The starting design is a nanobody (VHH) set against the protein component of ribonuclease P from Candidatus Woesebacteria.

Target sequence: MLPHRYSLAQEREFARVKKEGKTLQSESFGASFIYEGENIPSRFGFIVSNKISKLAVERNRIKRAMKEGVRGMLEKVDFGFLAVFFAKPTATKRTGEEITNEVKEVITKII

Starting design: EVQLVESGGGLVQAGGSLRLSCVASGITVEDSRLAWYRQPPGNERDWVATIIREFTAYADSVKGRFTVSRDNAKNTLYLQMNSLEPEDTATYYCWDHQTNIWGQGTLVTVSS

Predicted structure:
């Protein structure tokens, strides 16, 4: 489970990261990253809209898989990043493990 | 063994420029998260700038005046410092995040 201290909380932060961040695309999601410097902890946001699935259980499955990918990479990204992961419709056709591995691959490309 | 060696410090008048170098061995600068820090006399070490892949970030006090860059062929990190002010006087260090290795530092003195 990704600790709460790594969570983006405010809508303004999500909008800022989406607008100003560098975006990488994966099969199941896009991810936007801002690097703020060595003196702040990283924070991550995960968006799975109703357009991806009307089923809350499915949206939560996708969100948990993305969070697990970040948790598995915390040693490498614990400071300096603000990031938002936003699911694509294709995420409904991917397993949790596949989505988790995609997150790890994207993070590897950024760092 | 990882080593980082800074050079390029010296005495410069306010408004002047210097370029610092950090030559790395034991790591590949291209694949590394590298930063410049500075320690003003009698003070703590402060973050200045970082380069990771396509990202750079700068402390507010140096934005627009300092530029971090690298030369992958020479395995060297650079800090271009323009419009220097007396407050920029410090020992400047390079740092590798993954190994937590620091260089020995290079002194920059900015006179009025």
């Amino acid at each position: 489970m990704l600790p709460h201290r790594y969570s983006l909380a405010q809508e303004r932060e999500f909008a800022r990261v989406k607008k100003e961040g560098k975006t990488l695309q994966s099969e199941s999601f896009g991810a936007s990253f801002i690097y703020e410097g060595e003196n702040i902890p990283s924070r991550f946001g995960f968006i799975v809209s109703n357009k991806i699935s009307k089923l809350a259980v499915e949206r939560n499955r996708i969100k948990r898989a993305m969070k697990e990918g970040v948790r598995g990479m915390l040693e490498k990204v614990d400071f300096g990043f603000l990031a938002v992961f936003f699911a694509k419709p294709t995420a409904t056709k991917r397993t949790g493990e596949e989505i988790t591995n995609e997150v790890k691959e994207v993070i590897t490309k950024i760092i | 063994e990882v080593q980082l060696v800074e050079s390029g410090g010296g005495l410069v008048q306010a408004g002047g420029s210097l370029r610092l170098s950090c030559v790395a061995s034991g790591i590949t600068v291209e694949d590394s998260r590298l930063a410049w820090y500075r320690q003003p006399p009698g003070n703590e070490r402060d973050w200045v700038a970082t380069i990771i892949r396509e990202f750079t970030a700068y402390a507010d006090s140096v934005k627009g005046r300092f530029t971090v860059s690298r030369d992958n062929a020479k395995n060297t990190l650079y800090l271009q410092m323009n419009s220097l002010e007396p407050e920029d006087t410090a020992t400047y260090y390079c740092w590798d995040h993954q190994t937590n290795i620091w260089g020995q530092g290079t002194l920059v003195t900015v006179s009025s």

Numbering runs sequentially along each chain and follows no antibody scheme. All structures and changes in binding described here are computed, not measured.

The binder's CDR2 lies across the target's strands and C-terminal end. Its T50, I52, F55 and A57 gather around target Y35, with I52 and F55 also meeting target F81. Binder R53 rests against target I110 and I111, and binder E54 pairs with target K22. In a target loop, E38 forms a salt bridge with R33 of CDR1, accepts a hydrogen bond from binder T50 and touches framework W47. Each mutant is made from the best design so far, called the parent.

The mutant with A to P at position 57 is predicted to bind more loosely than the parent. Alanine lies against target Y35, whereas with proline no reliable placement of the binder emerges. The proline ring may distort the local backbone, but there are no contacts to confirm this.

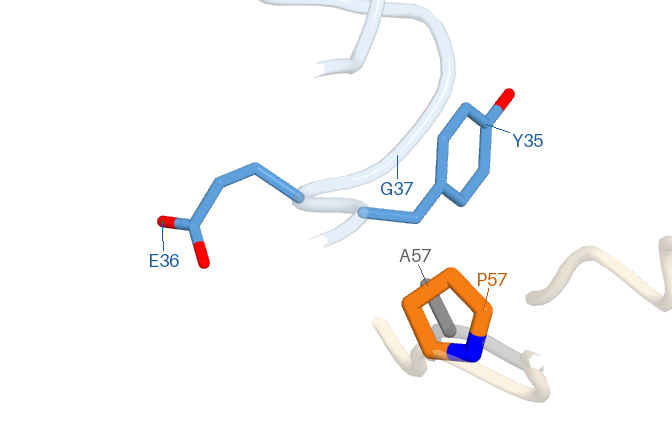
A to P at position 57 near target Y35, E36 and G37, with the old side chain in gray, the new one in orange and target residues in blue. In every panel, a dashed line is a polar contact in that particular model; the description keeps to bonds found in a majority of the models.

With A to S at position 57, the modelled hold on the target is looser than the parent's. Serine keeps the contact with target Y35 and hydrogen-bonds to the backbone of E36. Elsewhere, however, binder I52 parts from target I111, and binder F55 from target F81. The new bond apparently does not repay the lost nonpolar packing, and alanine stays.

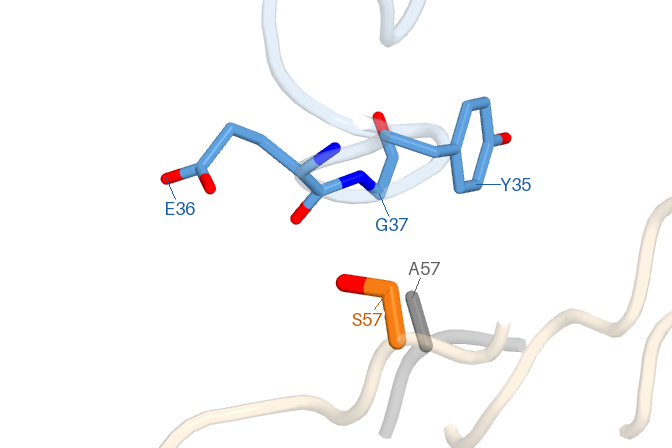
A to S at position 57, beside target Y35, E36 and G37.

Carrying I to W at position 52, the binder is expected to bind far worse than the parent. Isoleucine fits among target Y35, F81 and I111, while the tryptophan mutant cannot be placed with confidence. Both residues are hydrophobic, so the bulk and rigidity of the indole are plausible causes.

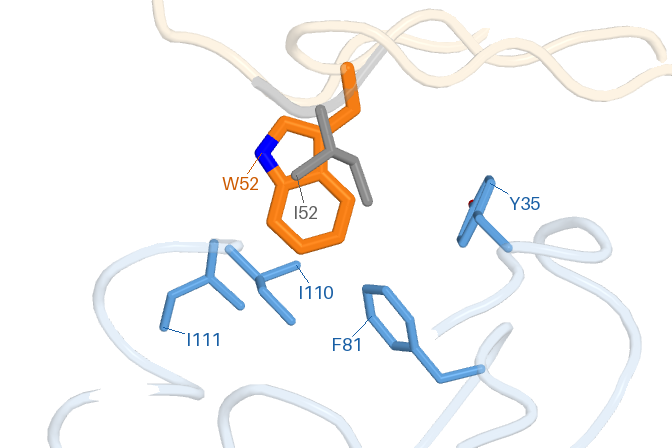
I to W at position 52, with target Y35, F81, I110 and I111.

In the mutant with E to M at position 54, predicted recognition of the target improves over the parent. The salt bridge to target K22 is gone, but methionine lies against K22, L24 and I110, and its backbone hydrogen-bonds to K22. A lysine offers a hydrocarbon stem as well as a charge, and covering this largely nonpolar patch seems worth more than the ion pair. M54 is carried forward.

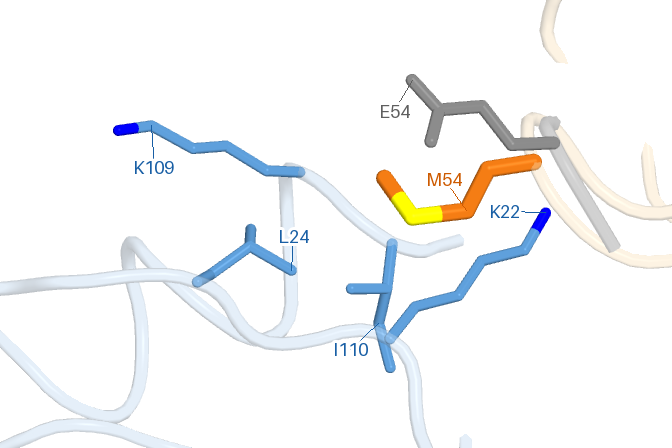
E to M at position 54, with target K22, L24, K109 and I110.

R to K at position 53 gives a binder computed to be tighter than the parent. Arginine touches target I110 and I111 and hydrogen-bonds to the I111 backbone; lysine keeps the positive charge but only the packing against I111. These contacts do not explain the gain. K53 joins M54 in the parent.

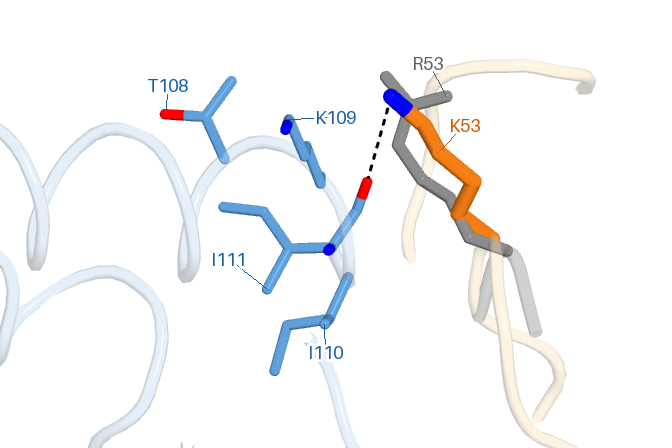
R to K at position 53, alongside target T108 through I111.

Judged against this parent, the mutant with K to D at position 53 has a far looser predicted hold. Where lysine rests on target I111, aspartate leaves the binder without a dependable pose. Since I111 ends the target chain, a negative side chain might be repelled by the terminal carboxylate, though that is conjecture.

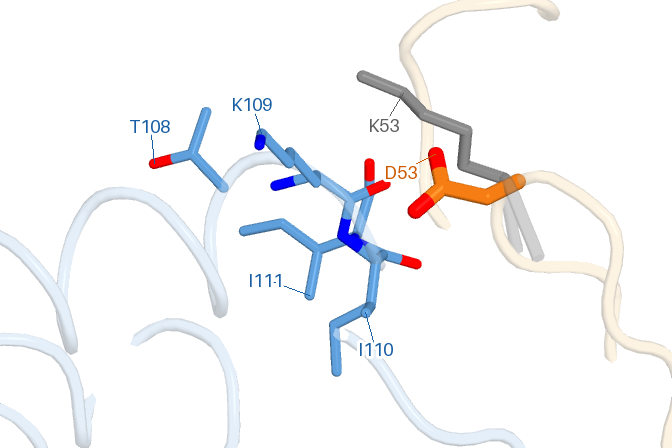
K to D at position 53, laid onto the parent's pose beside target T108 through I111.

Carrying M to D at position 54, the binder is predicted to bind much worse than the parent. The backbone hydrogen bond to target K22 survives, but the packing against K22, L24 and I110 disappears, and binder H97 loses touch with target K76. Like the original glutamate, aspartate seems poorly suited to a patch that rewards nonpolar reach.

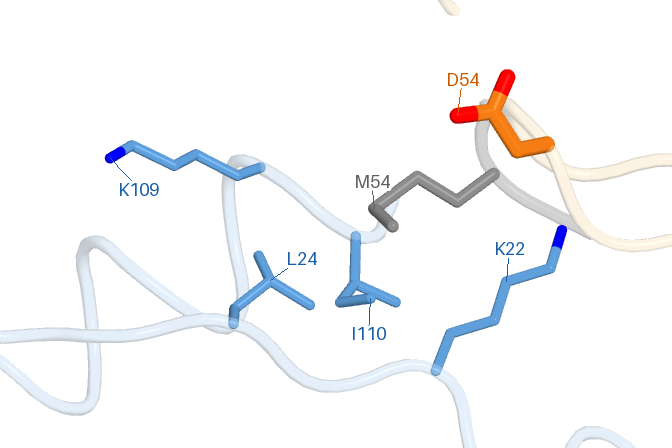
M to D at position 54, with target K22, L24, K109 and I110.

With K to Y at position 53, modelled recognition is far poorer than in the parent. Tyrosine lies against target I110 instead of I111. Its neighbours suffer too: binder M54 loses target L24 and I110, and binder F55 loses target I34. The ring may intrude on surface that methionine otherwise covers, unsettling the loop. Lysine is retained.

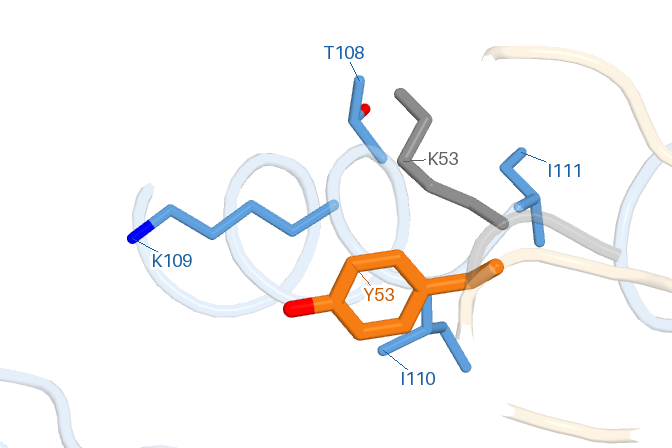
K to Y at position 53, alongside target T108 through I111.

The mutant with F to Y at position 55 is expected to be far looser than the parent. Phenylalanine nestles among target K22, F33, I34, Y35 and F81. Tyrosine hydrogen-bonds to the F33 backbone but no longer packs against F33 or I34. Binder K53 gains a bond to the backbone of target T108, while binder I52 loses target F81. Accommodating the hydroxyl probably shifts the ring out of a close fit.

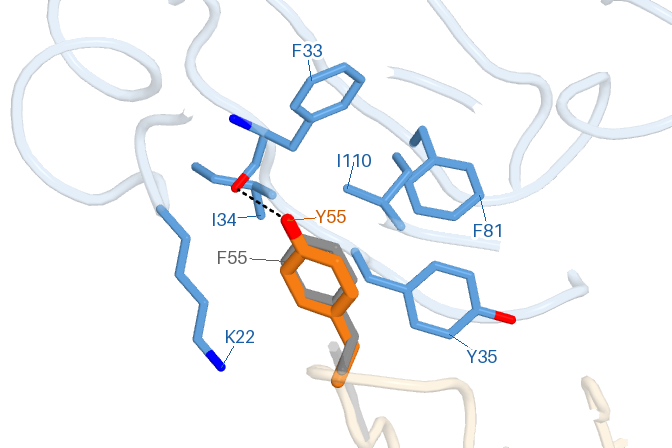
F to Y at position 55, among target K22, F33, I34, Y35, F81 and I110.

With F to V at position 55, the computed hold is much weaker than the parent's. Of the ring's partners, valine reaches only target Y35. Binder R33 gains packing and a hydrogen bond with that same tyrosine, but binder W47 and H97 lose target N39 and K76, respectively. Valine appears too small to span the site.

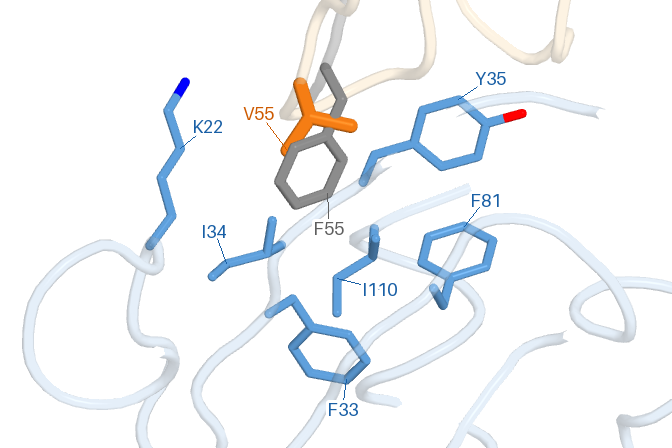
F to V at position 55, among target K22, F33, I34, Y35, F81 and I110.

Carrying F to I at position 55, the binder is modelled as binding worse than the parent. Isoleucine touches target F33 and I110 but misses K22, I34, Y35 and F81. The changes at binder R33, W47 and H97 seen with valine recur; in addition, W47 meets target E36, and binder M54 loses its backbone bond to target K22. Taken together, the substitutions here suggest a need for a broad, flat ring without a polar tip. Phenylalanine stays.

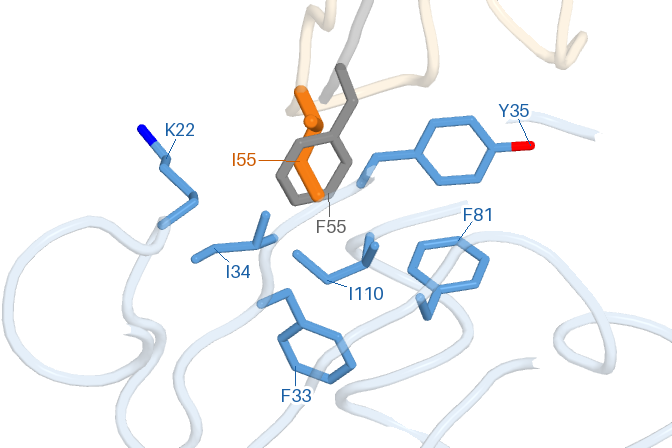
F to I at position 55, among target K22, F33, I34, Y35, F81 and I110.

In the mutant with I to R at position 52, predicted recognition falls far below the parent's. Arginine preserves the packing against target Y35 and F81 and hydrogen-bonds to the backbone of K76, and binder A57 picks up target E36. Yet binder R33 loses its bonds to the backbone of target K76 and F79, and binder M54 no longer packs against target K22. The new arginine seems to compete with R33 while bringing charge into a nonpolar site.

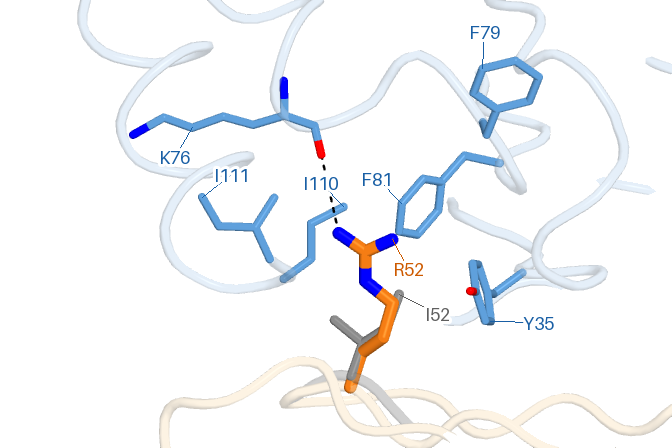
I to R at position 52, with target Y35, K76, F79, F81, I110 and I111.

H to Y at position 97, in CDR3, leaves predicted binding on par with the parent. Tyrosine keeps histidine's contact with target K76 and adds hydrogen bonds to the D78 side chain and the backbone of D78 and F79. Binder T50 gains a bond to target Y35, while binder W47 loses target N39. The added bonds may do little more than replace those made with water, and the substitution is not kept.

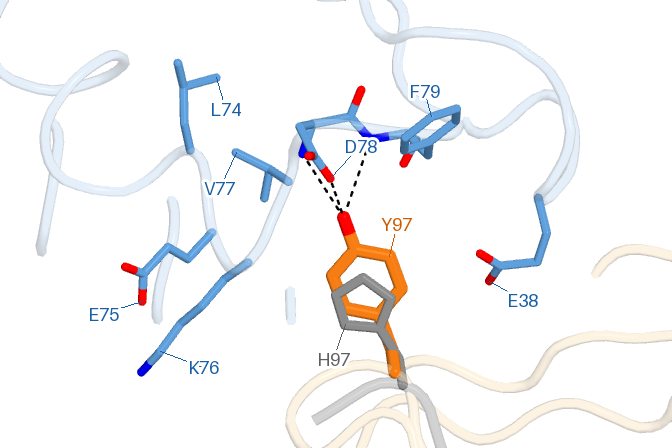
H to Y at position 97, near target E38 and L74 through F79.

Judged against the parent, the mutant with T to K at position 50 has a far weaker modelled grip. Like threonine, lysine touches target Y35 and E38, and it forms a hydrogen bond with the former and a salt bridge with the latter. Binder M54 also reaches target K109. However, binder R33 loses its own bridge to target E38, and binder W47 comes away from E38 and N39. The new ion pair apparently displaces a more favorable arrangement, so threonine remains.

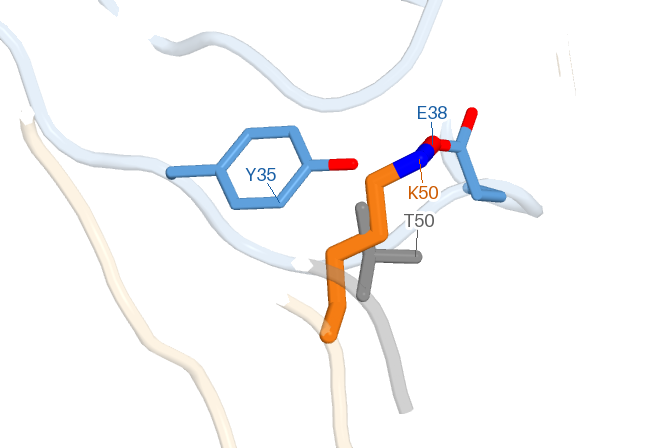
T to K at position 50, with target Y35 and E38.

Carrying I to M at position 52, the binder is predicted to bind better than the parent. The parent's isoleucine touches target Y35 and F81; methionine keeps both and extends to I110 and I111. Binder K53 gains a hydrogen bond to the backbone of target T108, and binder T50 leaves target E38 to bond with Y35. A flexible, unbranched chain probably fills this space without tryptophan's bulk or arginine's charge. M52 is carried forward.

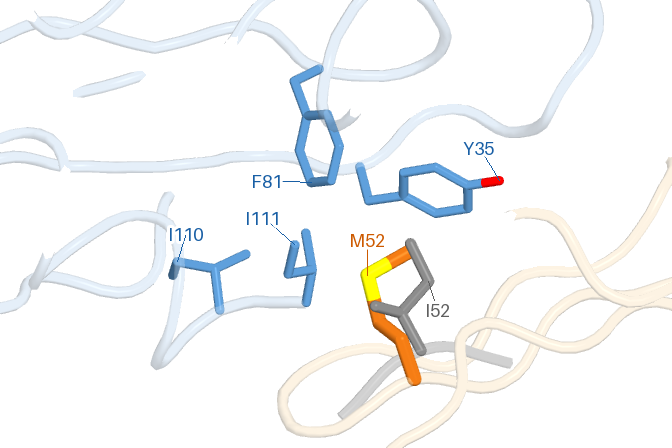
I to M at position 52, with target Y35, F81, I110 and I111.

With W to H at position 95, in CDR3, computed recognition is about equal to the parent's. Tryptophan leans on target E38, whereas histidine makes no lasting contact with the target. Binder T50 regains its hydrogen bond to E38, which may compensate, or the tryptophan contact may simply contribute little. The parent keeps W95.

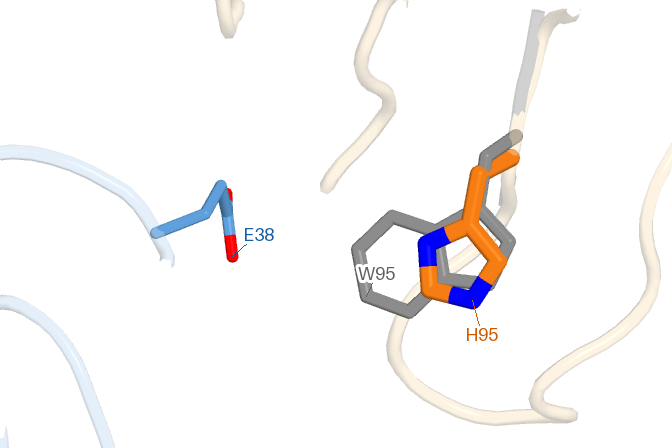
W to H at position 95, near target E38.

The best design overall combines I to M at position 52, R to K at position 53 and E to M at position 54. It is predicted to bind far better than the starting design, and its interface is modelled with confidence.

Final design: EVQLVESGGGLVQAGGSLRLSCVASGITVEDSRLAWYRQPPGNERDWVATIMKMFTAYADSVKGRFTVSRDNAKNTLYLQMNSLEPEDTATYYCWDHQTNIWGQGTLVTVSS

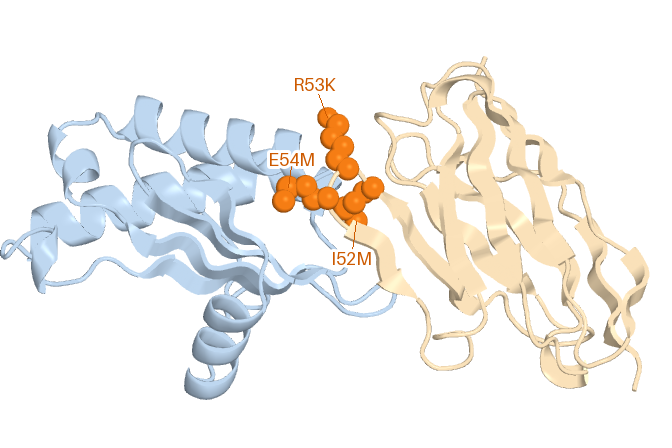
The whole final complex, with the target in pale blue, the binder in pale orange and side chains that differ from the start as orange spheres.

Against this target, the predictions favor a CDR2 that covers the largely nonpolar surface formed by target L24, F33, Y35, F81, I110, I111 and the stem of K22. On the binder, that means phenylalanine at 55, flexible hydrophobic methionines at 52 and 54, lysine at 53 beside the target's C-terminus, and a small alanine at 57. Alongside this patch, they favor leaving binder R33 free to pair with target E38 and bond to the backbone of K76 and F79, with the binder's W47 and compact T50 nearby. Binder positions 95 and 97 each tolerate the one alternative tried, without benefit.

The predictions disfavor acidic residues at 53 and 54, tryptophan at 52, tyrosine at 53, a hydroxylated ring or branched aliphatic chain at 55, proline or serine at 57, and long positive side chains at 50 or 52 that appear to compete for the partners of R33. An added hydrogen bond or salt bridge is no assurance of better predicted binding here, especially when it comes at the expense of existing packing.